The target is the probable Brix domain-containing ribosomal biogenesis protein from Methanobrevibacter.

Target sequence: MLISTSRKPSQKTRKFCKNLAHATGSISVNRGKMNMRELLIKALEVEEYNLAIVNEIKGNPSRISFYSNKGKLLLTLIIGASEEKEKMNIAPSQLKIVSEVKELNILSEILDMDLVDNAESNYILISEDEDSLANINFINKFGDMNNFKINVKKILEVSND

Starting minibinder: HLTIEERREELEKEFREDVRNERKIYREAMKGADGESRKEIREQYRVFLRMIEEELEDEYQALLEELEEEEN

In silico complex, binder last:
């Protein structure tokens, strides 16, 4: 997946994109003046097939929109995220998804990761939350939870047709 | 240090520029295209216009939320 932002992002949003890229084995690129067409071309050039765009509110990453390699909007998440600078200790090529929130199971297809019933280490945990729709946590190859967390407040699904 | 209104104006300028560029690409691709190619060119044009509109809408929503949070 190629990850970028709205134009003129904050440093906080840039760090979020770098953390997300490291955690998922994706590529983060600076938006610069590129438009959406140029970003999709960039994704194809680096052999990443989906595009994620992170938008911010008051300098905080607040939305992620996922697009197919043909520019179809697949999913939009309204988010809150923690910042983290720690080493991830994740093997992204072996990363699996454990999900309690079926509306987010589409992330298995978007990220090209296996959805499994359980795992002990090196997986993404999508769990229910009492105050929001879900939390997305990253469990490293040692079985420890990374401080990088994505809180999902709302899902804006689009028609598959 | 842009104000919310200045940020809105900049977004609209970027949107108009992106649309203009897609229109140029569309017109150039249509030159000499056959019927099957013309269908594909129109579909790609619609897709990229849709992506540009969706991005603008997302950025407008972000500005509106910032404005509401600045209220006392």
């Amino acid at each position: 997946m190629l990850i970028s932002t709205s134009r003129k992002p904050s440093q906080k949003t840039r760090k979020f994109c770098k953390n997300l890229a490291h955690a998922t084995g994706s590529i983060s690129v600076n938006r610069g003046k590129m438009n959406m067409r140029e970003l999709l071309i960039k994704a194809l050039e680096v052999e990443e097939y989906n595009l994620a765009i992170v938008n911010e509110i008051k300098g905080n990453p607040s939305r992620i929109s996922f697009y197919s390699n043909k520019g179809k909007l697949l999913l939009t998440l309204i988010i809150g995220a923690s910042e983290e600078k720690e080493k991830m200790n994740i093997a992204p090529s072996q990363l699996k998804i454990v999900s309690e929130v079926k509306e987010l199971n589409i992330l298995s297809e978007i990220l090209d990761m296996d959805l499994v019933d359980n795992a002990e280490s090196n997986y993404i945990l999508i769990s229910e939350d009492e105050d929001s729709l879900a939390n997305i946590n990253f469990i490293n190859k040692f079985g420890d939870m990374n401080n990088f967390k994505i809180n999902v407040k709302k899902i804006l699904e689009v028609s598959n047709d | 240090h842009l104000t919310i209104e200045e940020r809105r104006e900049e977004l609209e300028k970027e949107f108009r520029e992106d649309v203009r560029n897609e229109r140029k690409i569309y017109r150039e691709a249509m030159k000499g295209a056959d019927g099957e190619s013309r269908k594909e060119i129109r579909e790609q044009y619609r897709v990229f216009l849709r992506m540009i509109e969706e991005e603008l809408e997302d950025e407008y929503q972000a500005l509106l939320e910032e404005l509401e949070e600045e209220e006392n």

All structures and binding outcomes described here are computed predictions, and none has been measured.

Problem 1. In the binder's second helix, V47D+F48W replaces a valine with an acid and enlarges the neighbouring aromatic ring. How does this design compare with the start?

Solution. It ranks lower, so the start remains the running best. Neither binder is placed reliably on the target, leaving no contacts to explain the loss. Either the new charge or the added bulk could be responsible.

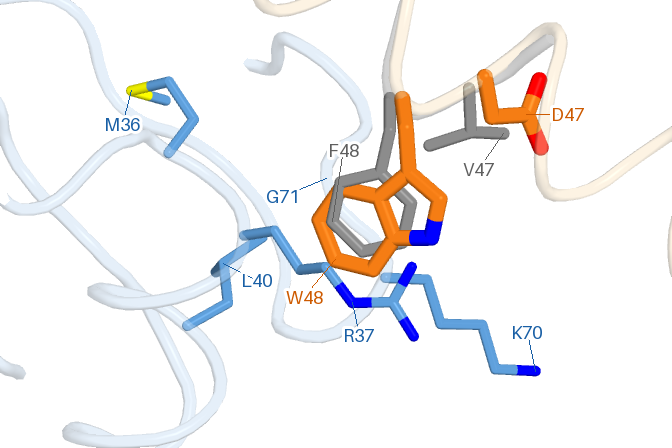
Binder mutations V47D+F48W with target M36, R37, L40, K70 and G71, showing old side chains in gray, new ones in orange and target residues in blue. Each close-up shows one of several predicted models, with close polar atoms joined by dashes; the discussion ignores those that don't recur across predictions.

Problem 2. What happens when Q61D puts a shorter, negatively charged side chain in the second helix?

Solution. Predicted binding is essentially unchanged, and the binder keeps Q61. Its position on the target is uncertain with either residue.

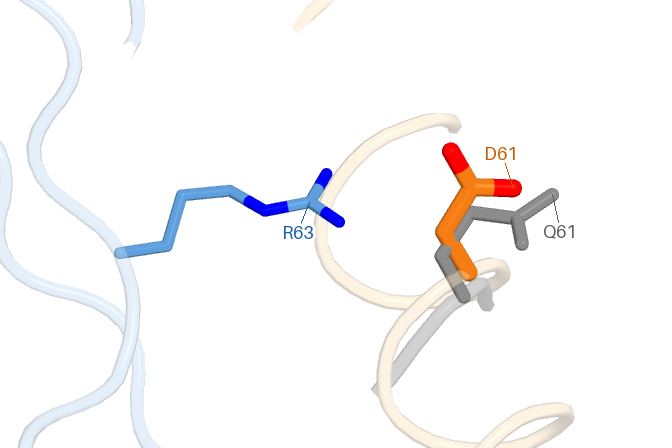
Binder mutation Q61D with target R63.

Problem 3. E14R+A62N reverses a charge in the first helix and replaces a methyl side chain with a polar amide in the second. Where does the design rank?

Solution. It falls below the running best and is set aside. There is no dependable binding geometry before or after, and the two mutations' effects cannot be separated.

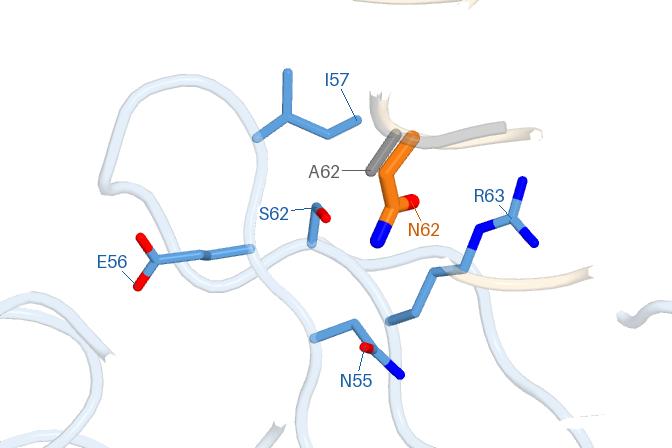
Binder mutation A62N with target N55, E56, I57, S62 and R63.

Problem 4. E66Q+E69I removes two negative charges near the end of the second helix. What follows?

Solution. The modelled interaction gets weaker, so both glutamates stay. Their charge may be useful, but with neither complex well defined, that is only a guess.

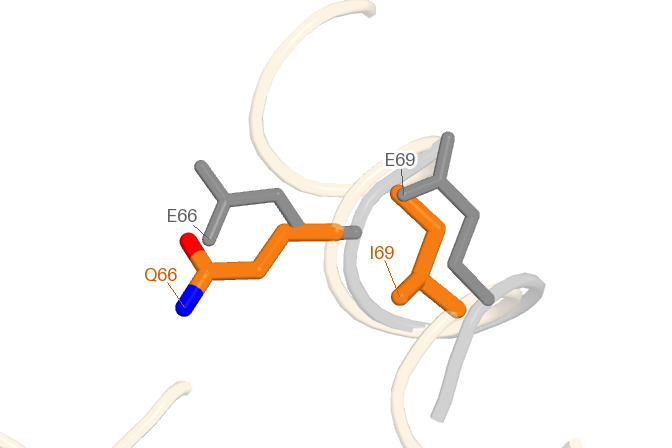
Binder mutations E66Q+E69I, with the old binder laid onto the new pose and no target residue near enough to draw.

Problem 5. M51Y exchanges a flexible methionine in the second helix for a rigid ring bearing a hydroxyl. How does the design fare?

Solution. This is a predicted loss, and the binder retains M51. Tyrosine may adapt less readily to the target's surface, though the placement is too uncertain to identify any clash.

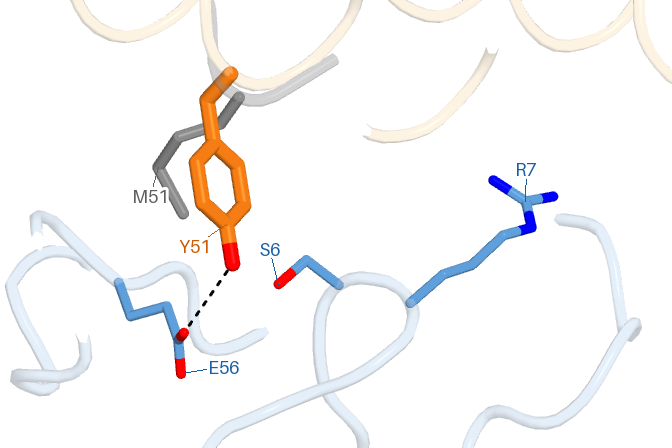
Binder mutation M51Y with target S6, R7 and E56, the old binder being laid onto the new pose.

Problem 6. In the second helix, A62M+E66N lengthens one side chain while shortening and neutralizing another a turn away. What is the effect?

Solution. Predicted binding is reduced, and neither mutation is kept. Asparagine generally suits a helix less well than glutamate, and methionine needs more room than alanine, but no reliable contacts distinguish these explanations.

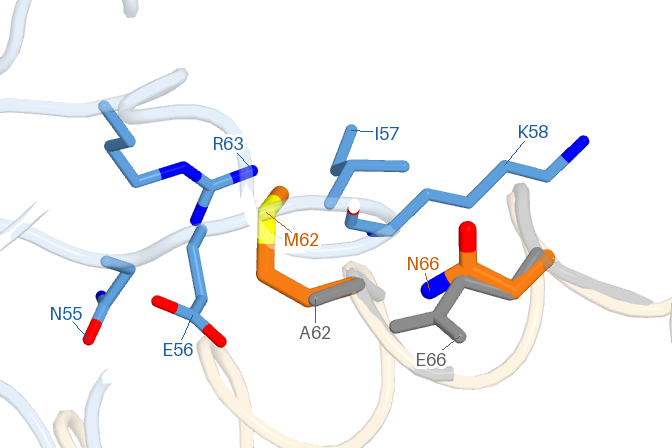
Binder mutations A62M+E66N with target N55, E56, I57, K58 and R63.

Problem 7. Q61S+E70K shrinks a polar residue in the second helix and reverses a charge near its end. Does the ranking move?

Solution. It stays about level, so the start is still the running best. The new design also fails to settle into a clear position on the target.

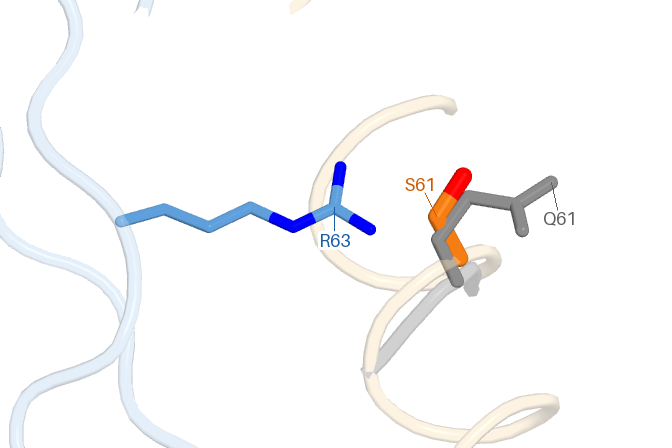
Binder mutation Q61S with target R63.

Problem 8. V47I adds one carbon to a branched, nonpolar side chain in the second helix. What does that do?

Solution. It leaves predicted binding much the same, and valine stays. The similar chemistry fits the similar outcome, although neither binder has a trustworthy placement.

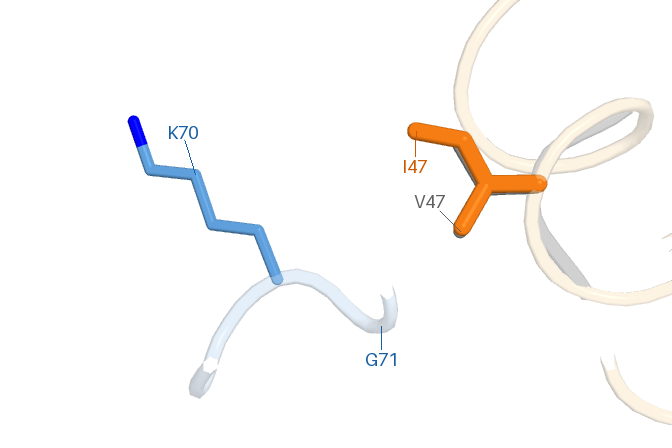
Binder mutation V47I with target K70 and G71.

Problem 9. In the first helix, E22Q removes a charge while roughly preserving shape. How does this design compare?

Solution. It ranks lower and is discarded. Because glutamine is so close to glutamate in size, the result suggests that the charge matters, but these uncertain complexes reveal no partner for it.

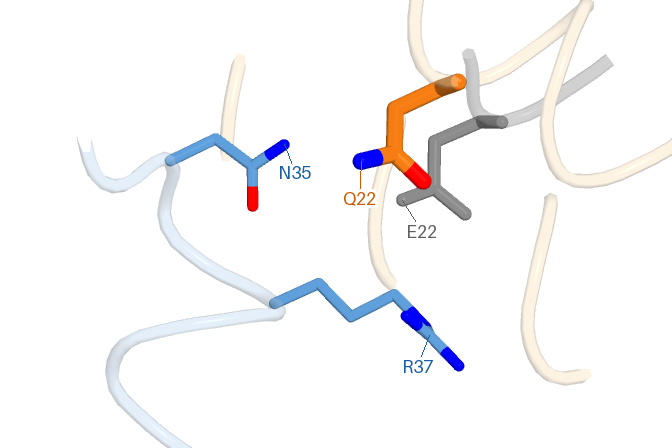
Binder mutation E22Q with target N35 and R37.

Problem 10. What comes of E10R, which turns an acid into a base early in the first helix?

Solution. There is no clear predicted gain or loss, and the binder keeps E10. How it meets the target remains unresolved.

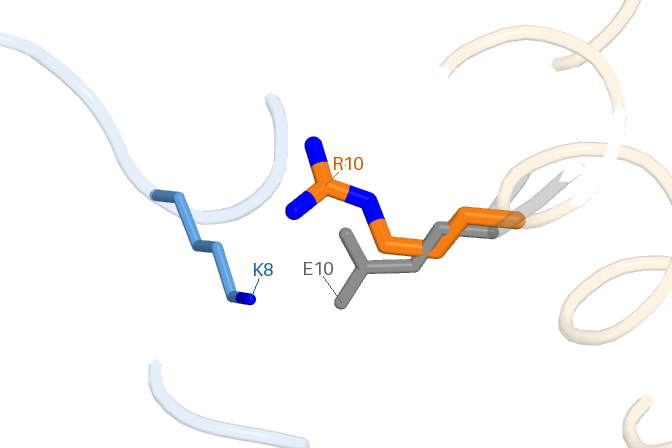
Binder mutation E10R with target K8.

Problem 11. E22K+E69N reverses a charge in the first helix and neutralizes one late in the second. What is the result?

Solution. The modelled interaction weakens, and the start remains the running best. Again there are no dependable contacts. Both positions also lose their acids in earlier designs that rank lower, which is consistent with a preference for negative charge at one or both.

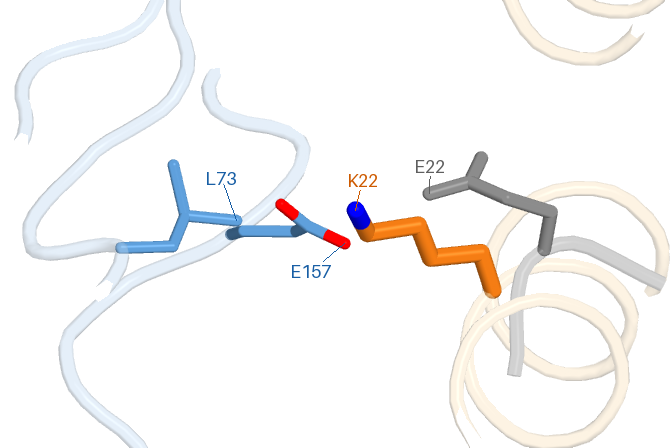
Binder mutation E22K with target L73 and E157, the old binder being laid onto the new pose.

Problem 12. R8V+E54A replaces a charged residue in each helix with a smaller, nonpolar one. How does the design fare?

Solution. It ranks higher and becomes the running best, carrying both mutations forward. The binder now takes a well-defined position, with its A54 resting against target Y67, while its V8 makes no consistent contact. A methyl group plausibly suits that aromatic surface better than a carboxylate, which is costly to withdraw from water. Neither mutation is tested alone, however, so the credit cannot be assigned.

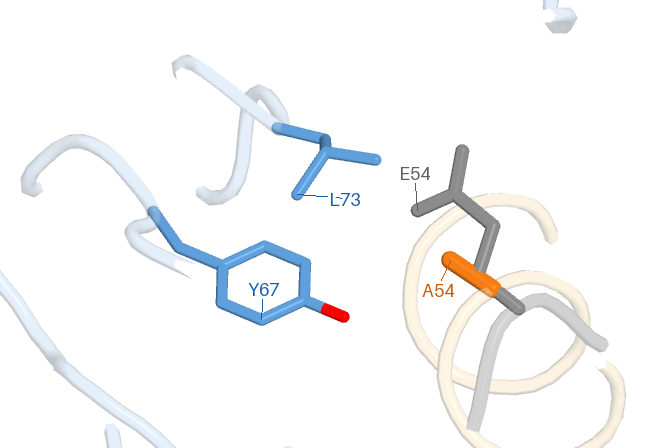
Binder mutation E54A with target Y67 and L73.

Problem 13. Within the second helix, A54V+E59Q enlarges the new alanine and converts an acid to an amide. What happens?

Solution. Predicted binding is improved, and both mutations join the running best. Where binder A54 meets only target Y67, V54 reaches both Y67 and L73. Binder residue 59 just grazes target S6 and N55, whether it is glutamate or glutamine. Fuller coverage of a hydrophobic patch is a reasonable explanation, though removing the charge may also contribute.

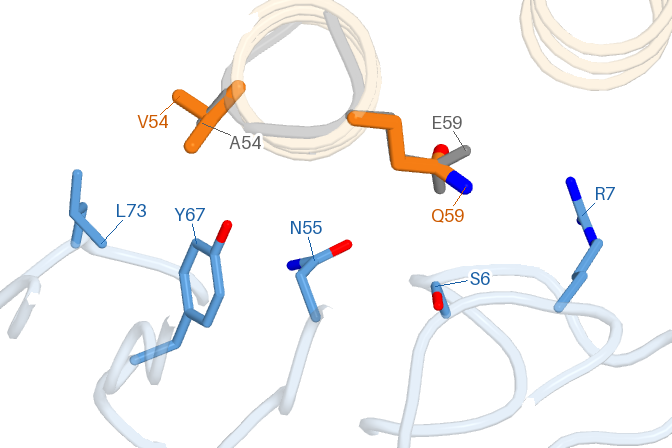
Binder mutations A54V+E59Q with target S6, R7, N55, Y67 and L73.

Problem 14. E14Q neutralizes a glutamate in the first helix. Where does this design rank?

Solution. It ranks lower, so the glutamate stays. Binder E14 forms a salt bridge with target R7, whereas Q14 lies against the arginine without pairing charges. Elsewhere, binder M51 gains contact with target L40, and binder E66 loses its hydrogen bond to the backbone of target K58. The likely lesson is that touching R7 is worth less than complementing its charge.

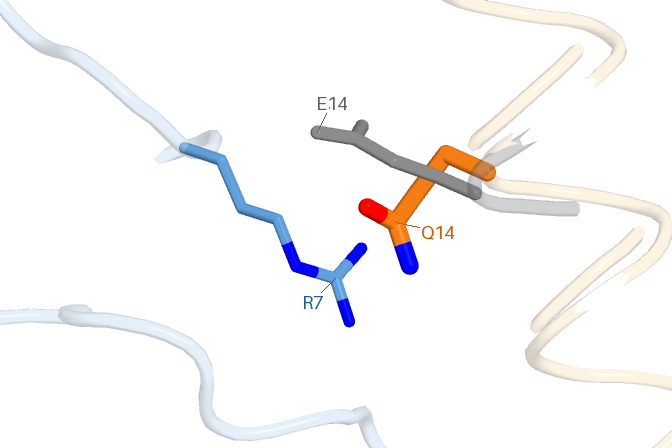
Binder mutation E14Q with target R7.

Problem 15. D18N+E70Q turns an acid in each helix into its matching amide. What is the effect?

Solution. The predicted loss is large, and the design is dropped. In the running best, binder D18 makes a salt bridge with target R7, while binder E70 only brushes target K58. After the mutations, the binder no longer has a reliable placement at all. Losing the bridge to R7 is the more plausible cause, although the paired change cannot prove it.

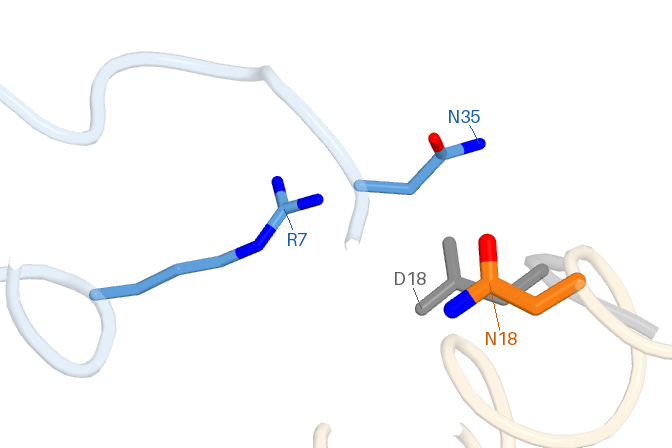
Binder mutation D18N with target R7 and N35.

Problem 16. V47A+D58P trims a valine and replaces an aspartate with proline, both in the second helix. How does the design compare?

Solution. The modelled interaction gets weaker, and neither mutation is kept. Binder V47 sits against target G71, but A47 only skims K70 and G71. Binder D58 has a salt bridge to target R63 and a hydrogen bond to target S65; P58 gives up both and simply rests against N55 and R63.

Farther along, binder E65 and E66 lose contact with target I57, and E65 loses its bridge to target R63, although binder M51 gains target L40. Proline lacks the backbone hydrogen that a helix uses for bonding and may distort this stretch. The thinner contact at position 47 could also cost something.

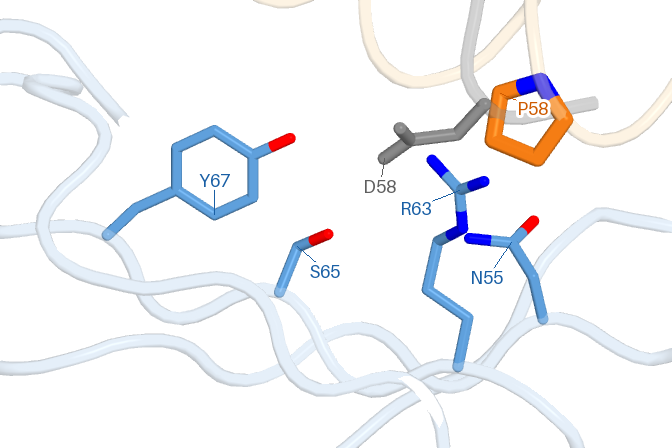
Binder mutation D58P with target N55, R63, S65 and Y67.

Problem 17. What does D58A do, placing alanine at that same position with no other mutation?

Solution. It brings a predicted gain and becomes the running best. Binder A58 nestles against target N55 and R63, giving up the aspartate's salt bridge and hydrogen bond. A turn away, binder E55 leaves its salt bridge with target R31 to lie against I53 and hydrogen-bond to N55 and Y67. Binder E65 loses its bridge to target R63, and binder E66 its contact with target I57.

A design can therefore lose salt bridges and still rank higher. Alanine is small and favors helices, so it may let this segment fit the target's strands better. Proline touches the same target residues, which hints that the preceding design suffers from backbone strain or from its accompanying V47A.

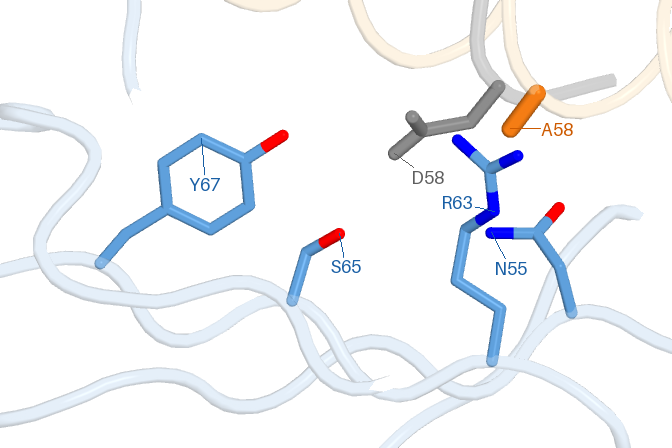
Binder mutation D58A with target N55, R63, S65 and Y67.

Problem 18. E53R+A62L reverses a charge and enlarges a nonpolar side chain in the second helix. What follows?

Solution. The design ranks far lower, leaving the running best in place. Binder residue 53 has no lasting target contact in either form. Binder A62 touches target I57, and L62 reaches target N55 as well. Meanwhile, binder E55 loses its contact with target I53 and its hydrogen bond to N55, returning to R31, and binder V54 loses target L73. Binder R50 gains contact with target N160, including a backbone hydrogen bond. Leucine may be displacing the helix, but this design alone cannot exclude an effect of E53R.

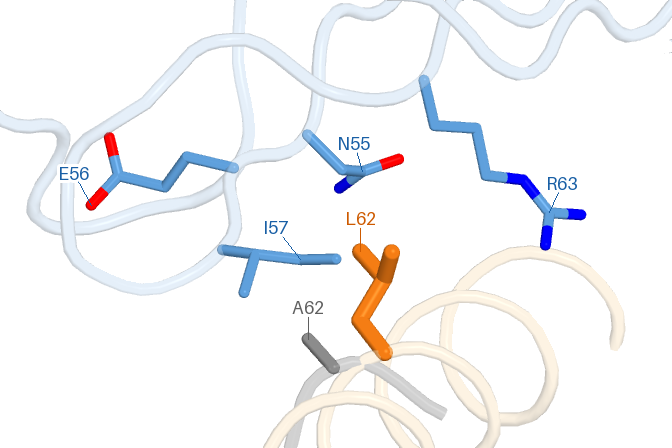
Binder mutation A62L with target N55, E56, I57 and R63.

Problem 19. How does A62L fare by itself?

Solution. Predicted binding is sharply reduced, and alanine stays. Binder L62 again adds target N55 to the contact with I57. Binder E55 again pairs with target R31, losing its contact with I53 and its hydrogen bonds to N55 and, here, Y67. Leucine is thus sufficient for a large predicted loss. Its bulk probably crowds target N55 and upsets the neighbouring polar contacts.

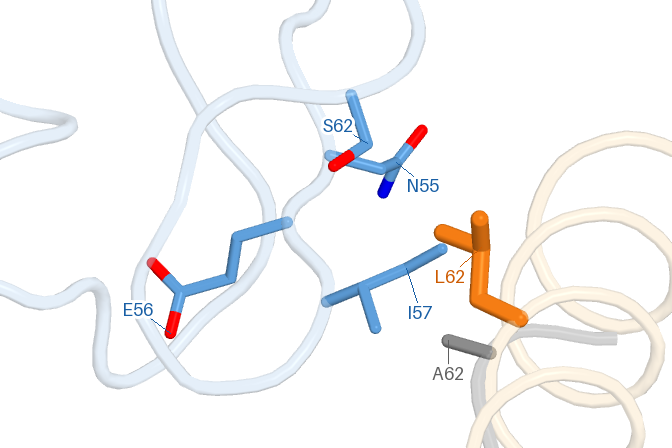
Binder mutation A62L with target N55, E56, I57 and S62.

The best design overall comes from Problem 17. It carries R8V+E54V+D58A+E59Q relative to the start, ranks far higher, and has a confidently predicted interface.

Final sequence: HLTIEERVEELEKEFREDVRNERKIYREAMKGADGESRKEIREQYRVFLRMIEVELEAQYQALLEELEEEEN

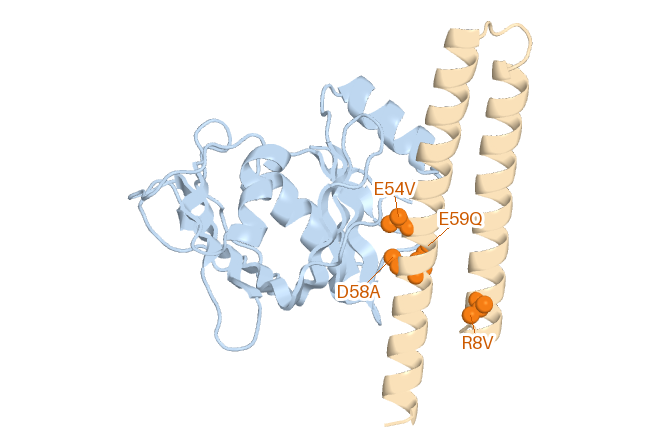
The whole final complex, with the target in pale blue, the binder in pale orange and side chains that differ from the start as orange spheres.

The predictions favor a binder that offers acids to the target's basic residues around a largely nonpolar core. On the first helix, binder E10, D18 and E22 form salt bridges with target K8, R7 and R37, respectively. Designs that remove the charge at 18 or 22 rank lower, whereas reversing it at 10 makes little difference in the starting binder. Glutamate is also preferred to glutamine at 14, although its bridge to target R7 is not among the final contacts. At the end of the second helix, binder E65 lies against target I57, E66 hydrogen-bonds to the backbone of target K58, and E69 pairs with that lysine's charge.

In the core, the predictions favor hydrophobic side chains. Binder F48 covers target M36, R37 and L40, and binder M51 meets M36, L40, Y67 and G71. Around them, binder I25, V47 and V54 touch target R37, G71 and L73, respectively. Where the second helix crosses the target's strands, alanine is favored at binder positions 58 and 62, apparently letting binder E55 hydrogen-bond to target N55 and Y67.

The changes to avoid, on these predictions, are bulk at binder position 62, tyrosine at 51, and loss of the acids facing target R7 and R37. Glutamate at 54, proline at 58, and aspartate or alanine at 47 also look unfavorable, though that evidence comes only from paired mutations.